# Editing a nanobody against a DUF2325 domain-containing protein

The binder covers a patch of a DUF2325 domain-containing protein from Bacillaceae where a lysine-rich helix leads through a short loop into an exposed strand, with a second helix alongside. Structures and binding effects alike are computed, not measured, and may be mistaken.

Target sequence: MRKVVAVIGGSQKQTYKKIGEKYGVQILFHSGKNGSKKELQNVVKKADCCVLLLGACGHVSMDLVKIACKKQGKELLFHNGFGASGAIQRCVNHLNQIA

Starting nanobody: QVQLQESGGGLVQAGGSLRLSCAASGGTFIIEYSAWFRQAPGKAREFAAGINVDTGTTDYEDSVKGRFTISRDNAKNTMYLQMNSLKPEDTAVYYCAAFIRIITGGGSGGNIRVYWGKGTQVTVSS

Predicted complex (target, then binder):
Amino acid sequence: MRKVVAVIGGSQKQTYKKIGEKYGVQILFHSGKNGSKKELQNVVKKADCCVLLLGACGHVSMDLVKIACKKQGKELLFHNGFGASGAIQRCVNHLNQIA
Amino acid sequence: QVQLQESGGGLVQAGGSLRLSCAASGGTFIIEYSAWFRQAPGKAREFAAGINVDTGTTDYEDSVKGRFTISRDNAKNTMYLQMNSLKPEDTAVYYCAAFIRIITGGGSGGNIRVYWGKGTQVTVSS
């Protein structure tokens, strides 16, 4: 089964998906705006690796993702930068390191 | 590398109590959050209890509220789970988990890594 990378924040869903295809991972996108607790819990549940795009995600959604990761035993990456490619690459590198 | 060692598991009759311990060692690290998960035969691993290291705030799965108490001795880097009024459905392998903030240079961001113990068996007989 393909690994799933959740990208939380930003608006470039199609760009994220294209980058995921290059690395052989499925991208699960959530904008990090107005997300419900249940939506974000489900995103985290499906993900093998989660990355938050700092500054492109609302504070409430950020807190909900952090809580979901704790309750589900999921690792969480914080990305501080402009390029979605860097964020997804960090998740892919992380997944390869722990495989 | 962080290593976690659980202890205190065993066989106990329903209504009894056990206290699990989880000691963290293996270098310099900052644990932000510690938790106990459990996995019953044929089931997915599930959250049981967690504690925020900085605030001391605790959280419990509904099925264990009022019966289980998580605590932490920060000086010893050791976490505990006091399990009272045990039921046969509490039978599981109990895993401790440490959520450790990894701060990387270079400004990309950081991460929260999760480290797991090997687990300790808890069996509650009728």

Numbering is sequential along each chain, not an antibody scheme. The binder's CDR3 runs beside target Leu76 to Phe78, while CDR1, CDR2 and the framework cover target Lys70 to Gly73. Every edit is in the binder, and each mutant is compared with the template, the best design so far.

## Asp59 to Gln, Gly109 to Leu, Asn111 to Leu and Arg113 to Asn

Asp59 in CDR2 forms a salt bridge with target Lys71. In CDR3, Arg113 pairs with target Glu75, Asn111 rests on Leu77, and Gly109 grazes the target. The mutant is expected to weaken the complex greatly. No reliable pose emerges, perhaps because both salt bridges lose their charged partner.

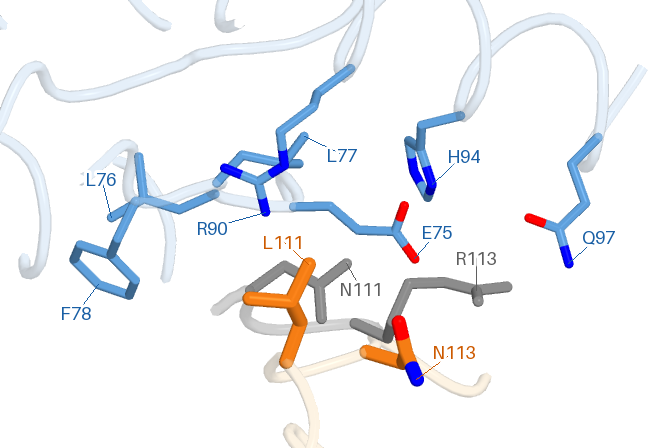
Asn111 to Leu and Arg113 to Asn, overlaid on the template pose near target Glu75 and Leu77, with old side chains gray, new ones orange and target residues blue. Only one of the repeated predictions is pictured each time, with dashes for its possible hydrogen bonds; a bond that most other predictions lack is treated as absent in the text.

## Phe99 to Trp, Gly109 to Glu, Ile112 to Leu and Val114 to Leu

In CDR3, Phe99 contacts target Lys70 and Gly73, Ile112 contacts Phe78, Val114 contacts Glu75, and Gly109 contributes little. Predicted binding suffers severely. Without a dependable pose, the loss cannot be assigned to any one edit.

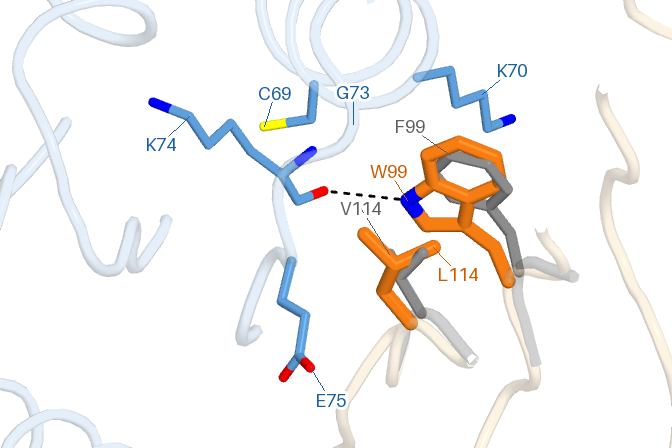
Phe99 to Trp and Val114 to Leu near target Lys70, Gly73 and Glu75.

## Asp59 to Lys

Asp59 pairs with target Lys71. Once its charge is reversed, the modelled interaction is badly undermined. The pose is uncertain, but replacing an attraction with two neighbouring positive charges is a likely cause.

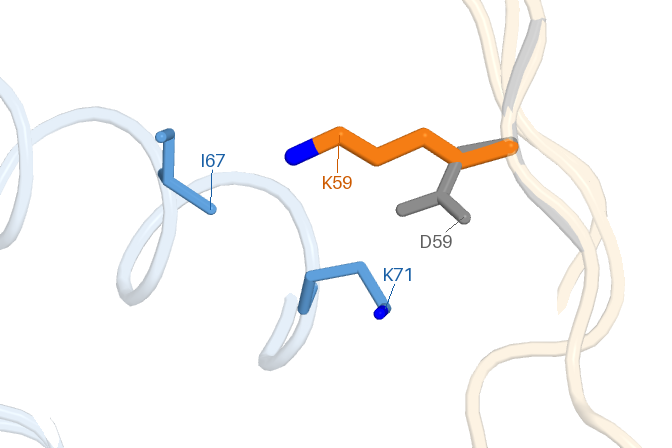
Asp59 to Lys, overlaid on the template pose near target Ile67 and Lys71.

## Tyr33 to Glu, Ser108 to Ala, Ile112 to Asp and Val114 to Tyr

Tyr33 in CDR1 lies against target Lys70, Ser108 against Arg90, Ile112 against Phe78 and Val114 against Glu75. In the calculation, these edits appear to compromise binding heavily. No firm pose results, though burying a carboxylate beside target Phe78 could be costly.

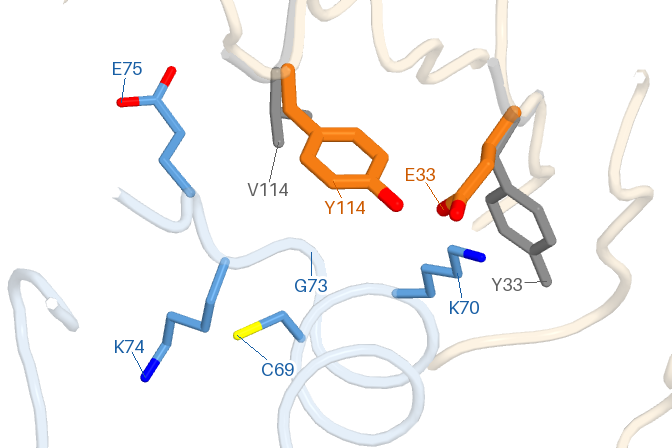
Tyr33 to Glu and Val114 to Tyr, overlaid on the template pose near target Lys70 and Glu75.

## Ile112 to Leu

Ile112 touches target Phe78 and shares a backbone hydrogen bond with Leu76. Should it become leucine, recognition is predicted to improve, making this the new template. Leu112 keeps the bond and shifts its packing to target Lys70, which also gains a salt bridge with binder Glu32. Branching farther from the backbone may help it reach the lysine's aliphatic stem.

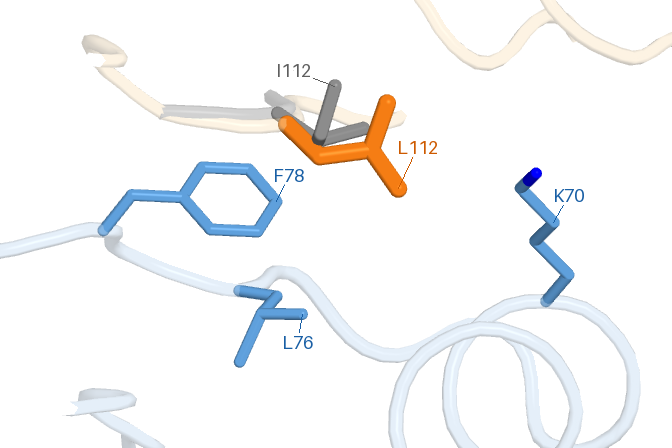
Ile112 to Leu among target Lys70, Leu76 and Phe78.

## Ser108 to Arg

Ser108 now only brushes target Phe78, His79 and Asn80. Arginine is expected to leave the complex about as stable, and is not retained. Its hydrogen bond with target Asn80 joins the two backbones, so the long side chain seems to add little.

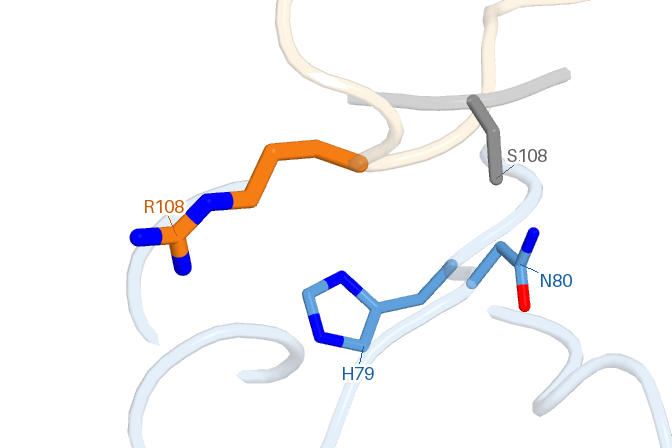
Ser108 to Arg beside target His79 and Asn80.

## Asn111 to Ile

Asn111 rests on target Leu77. With isoleucine, computed binding improves, and the edit joins the template. Ile111 contacts both Leu77 and His94 of the target. A nonpolar, β-branched residue plausibly suits both the leucine and the extended backbone here.

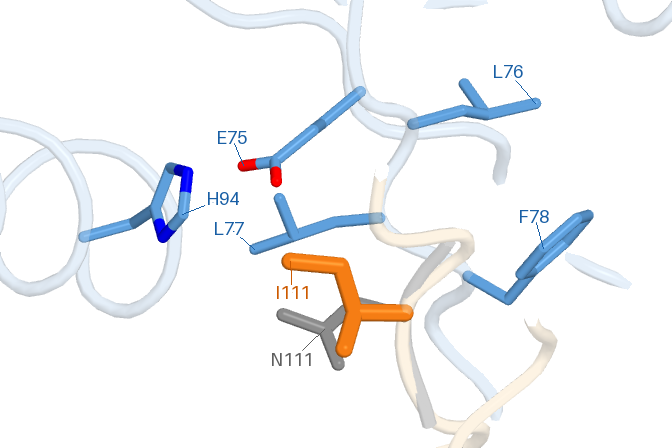
Asn111 to Ile near target Leu77 and His94.

## Tyr33 to Ile

Tyr33 lies against target Lys70. Once isoleucine replaces it, the predicted interaction is sharply undermined. Ile33 still touches that lysine, but binder Glu32 loses its salt bridge to it and Asp59 stops packing against target Lys71. The ring may help organise both lysine contacts.

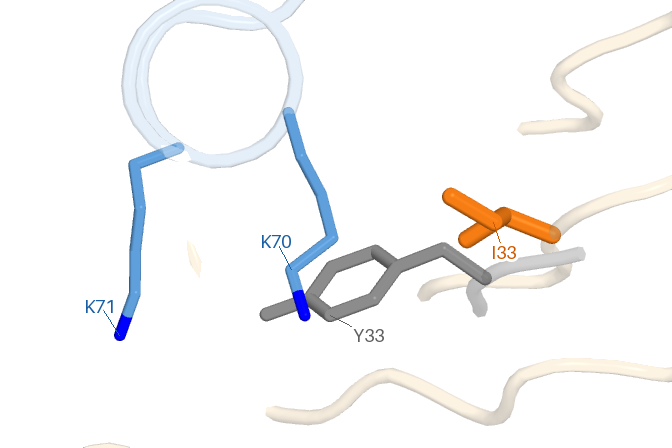
Tyr33 to Ile beside target Lys70 and Lys71.

## Glu32 to Thr, Ser108 to Asn, Ile111 to Leu and Val114 to Thr

Glu32 pairs with target Lys70, Ser108 bonds through its backbone to Asn80 and Arg90, Ile111 covers Leu77 and His94, and Val114 meets Glu75. In the model, the set appears to compromise binding severely. No trustworthy pose remains, and the removed Glu32 charge is only one possible cause.

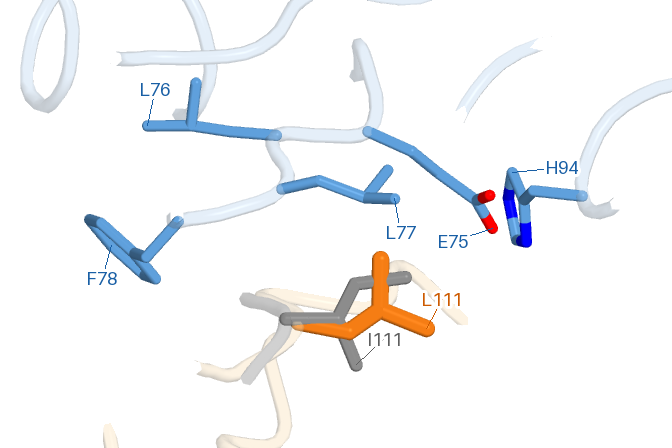
Ile111 to Leu near target Leu77 and His94.

## Arg101 to Asp, Ile103 to Trp, Ser108 to Arg and Gly109 to Tyr

In CDR3, Arg101 touches target Phe78 and Ser108 bonds to Asn80 and Arg90, while Ile103 and Gly109 have little steady contact. With these edits, recognition is predicted to improve, and all four enter the template. Trp103 covers target Leu54 and Phe78, Tyr109 meets His79 and Arg90, and Arg108 lies against Asn80. Binder Asp101 and Glu32 both pair with target Lys66. Added aromatic surface and better charge matching could each help, but neither is isolated.

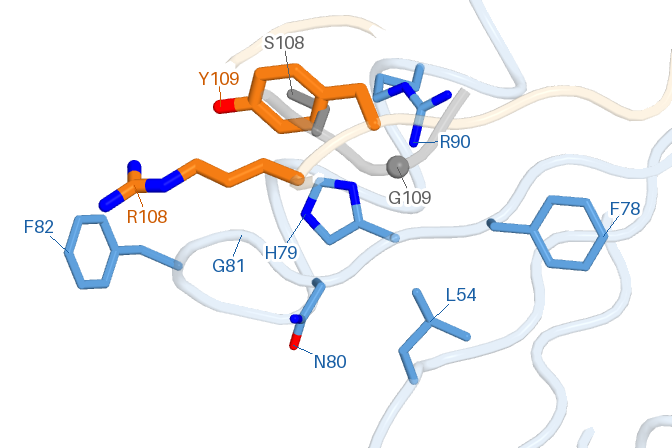
Ser108 to Arg and Gly109 to Tyr near target His79, Asn80 and Arg90.

## Tyr109 to Asp

Tyr109 lies against target His79 and Arg90. Aspartate is expected to leave the complex essentially unchanged, so tyrosine stays. Asp109 hydrogen-bonds to that histidine and forms a salt bridge with the arginine, apparently trading ring packing for polar contacts of similar worth.

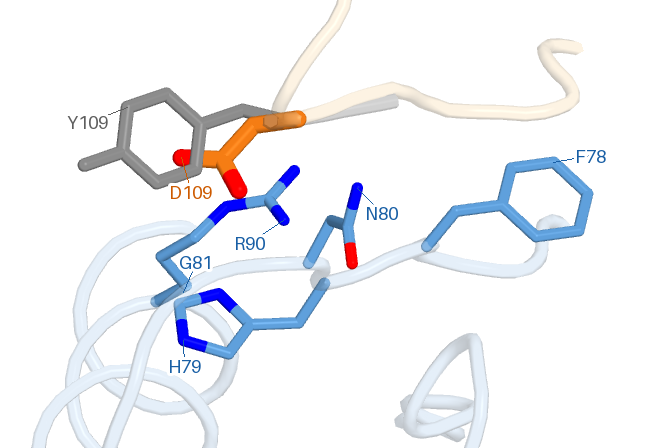
Tyr109 to Asp beside target His79 and Arg90.

## Asp101 to Gly, Arg108 to Tyr, Gly110 to His and Ile111 to Leu

Asp101 pairs with target Lys66, Arg108 meets Asn80, Gly110 bonds through its backbone to Phe78 and Arg90, and Ile111 touches Glu75 and Leu77. Modelled binding suffers greatly. Gly101 loses contact, and His110 presses on target Phe78 without the Arg90 bond. Binder Glu32 loses both salt bridges and Trp103 leaves target Leu54, suggesting a displaced loop.

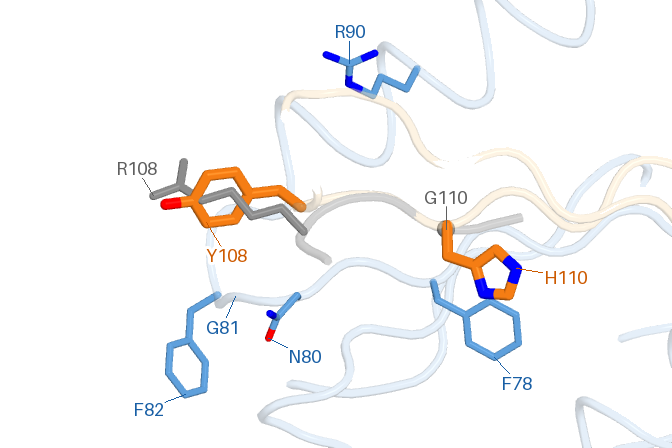
Arg108 to Tyr and Gly110 to His near target Phe78, Asn80 and Arg90.

## Gly110 to Tyr

Gly110 makes backbone hydrogen bonds to target Phe78 and Arg90. Once it becomes tyrosine, the computed interaction is greatly undermined. The ring settles on target Phe78 and the Arg90 bond disappears, while binder Trp103 loses its packing and Asp101 its salt bridge. A side chain here probably competes for the space Trp103 needs.

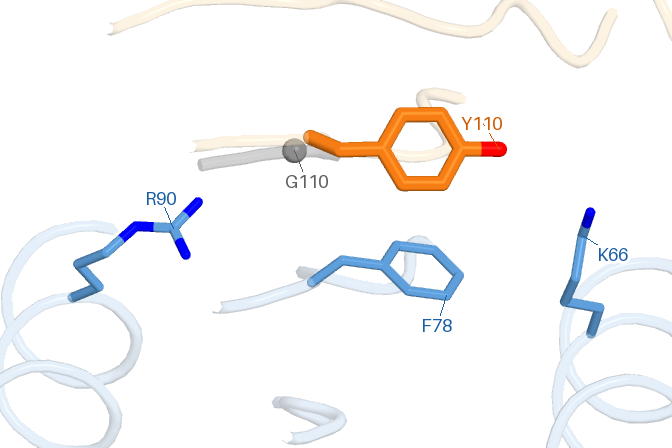
Gly110 to Tyr near target Lys66, Phe78 and Arg90.

## Asp59 to Tyr, Trp103 to Gln, Leu112 to Ile and Arg113 to Leu

Asp59 and Arg113 pair with target Lys71 and Glu75, Trp103 covers Leu54 and Phe78, and Leu112 now spans Lys70 and Phe78. By prediction, these edits compromise binding heavily. Tyr59 and Gln103 make no stable contact, Ile112 misses target Lys70, and Leu113 touches Glu75 without a complementary charge. Both salt bridges to target Lys66 also vanish, so several losses probably add up.

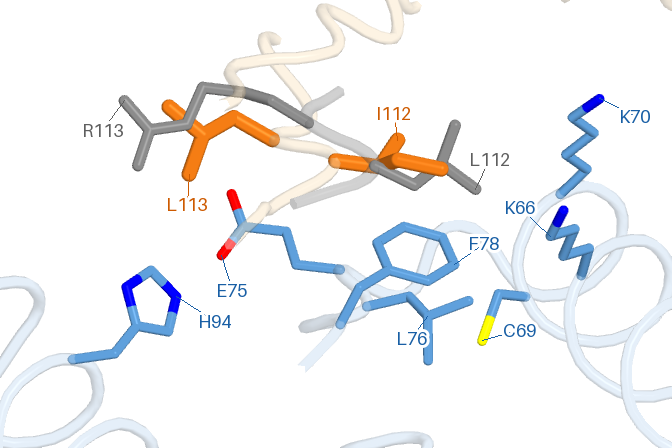
Leu112 to Ile and Arg113 to Leu near target Lys70, Glu75 and Phe78.

## Leu112 to Tyr

Leu112 sits between target Lys70 and Phe78. Should it become tyrosine, recognition is expected to deteriorate. Tyr112 additionally packs against target Lys66 and Leu76, but binder Glu32 loses its salt bridge to Lys66. The ring may crowd a site better sized for leucine.

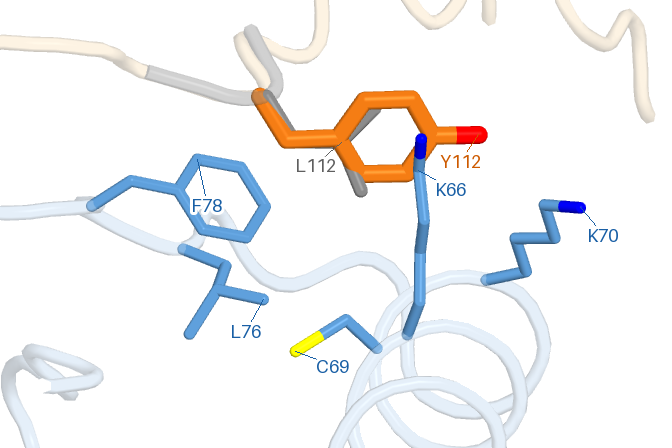
Leu112 to Tyr among target Lys66, Lys70, Leu76 and Phe78.

## Asp101 to Asn, Gly107 to Leu, Gly110 to Ala and Ile111 to Thr

Asp101 pairs with target Lys66, Gly107 grazes Asn80, Gly110 bonds to Phe78 and Arg90, and Ile111 touches Glu75 and Leu77. The mutant is expected to weaken the complex. Asn101, Leu107 and Thr111 make little contact, and target Lys66 loses its salt bridges. Ala110 keeps both backbone bonds but touches target Phe78 while binder Trp103 lets go, hinting that even a methyl group intrudes.

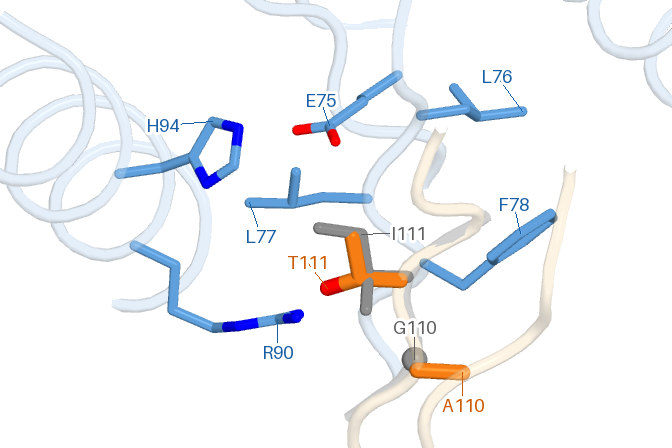
Gly110 to Ala and Ile111 to Thr near target Leu77, Phe78 and Arg90.

## Asp101 to Leu

Asp101 forms a salt bridge with target Lys66. With leucine, predicted binding is largely unaffected, and aspartate stays. Leu101 takes over binder Leu112's contact with target Phe78. The salt bridge thus seems replaceable, perhaps because binder Glu32 also serves that lysine.

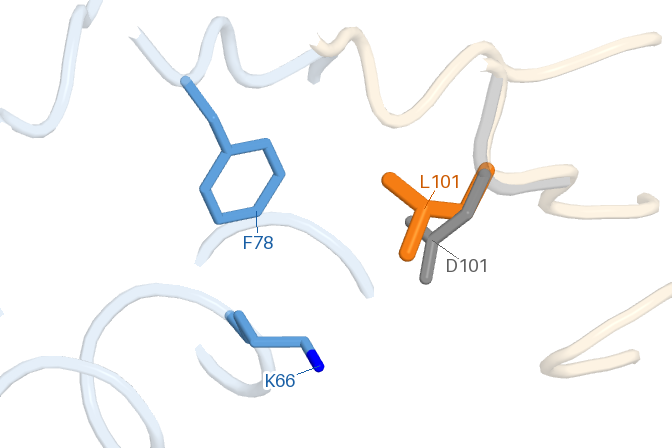
Asp101 to Leu near target Lys66 and Phe78.

## Phe99 to Tyr

Phe99 rests on target Lys70. Once the hydroxyl is added, the modelled interaction is preserved much as in the template, which stands. Tyr99 keeps the packing and hydrogen-bonds to the backbone of target Lys70 and Gly73, a gain possibly offset by the cost of shedding water.

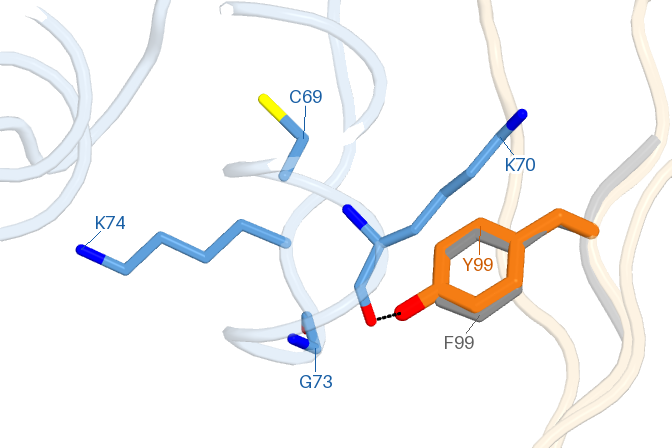
Phe99 to Tyr beside target Lys70 and Gly73.

## The final design and what the target wants

The best design combines Arg101 to Asp, Ile103 to Trp, Ser108 to Arg, Gly109 to Tyr, Asn111 to Ile and Ile112 to Leu. It is predicted to bind far better than the start, with a confidently modelled interface.

Final nanobody: QVQLQESGGGLVQAGGSLRLSCAASGGTFIIEYSAWFRQAPGKAREFAAGINVDTGTTDYEDSVKGRFTISRDNAKNTMYLQMNSLKPEDTAVYYCAAFIDIWTGGGRYGILRVYWGKGTQVTVSS

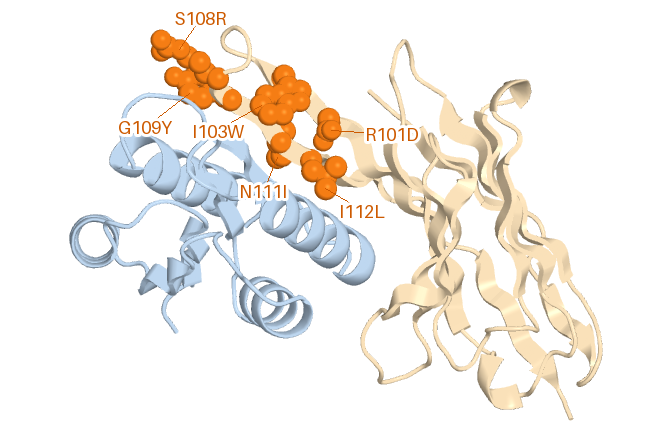
The final complex, with the target pale blue, the binder pale orange and side chains that differ from the start as orange spheres.

The predictions favor a CDR3 that pairs its backbone with the target strand, with glycine at binder position 110, isoleucine at 111 against target Leu77, and leucine at 112 between target Lys70 and Phe78. Trp103 covers target Leu54 and Phe78, although its contribution is never isolated.

Around this core, they favor acidic binder residues at 32 and 59 facing the target's helical lysines, Tyr33 against target Lys70, and Arg113 opposite target Glu75. Among these, only positions 33 and 59 are tested alone. Framework Phe37, Phe47 and Trp116, never edited, cover target Lys71 to Gly73. Binder positions 99, 101, 108 and 109 each tolerate the single alternative tried.

The models argue against a positive charge at binder position 59, isoleucine in place of the ring at 33, tyrosine at 112 and probably any side chain at 110. A new contact appears to help only when it leaves the neighbouring ones in place.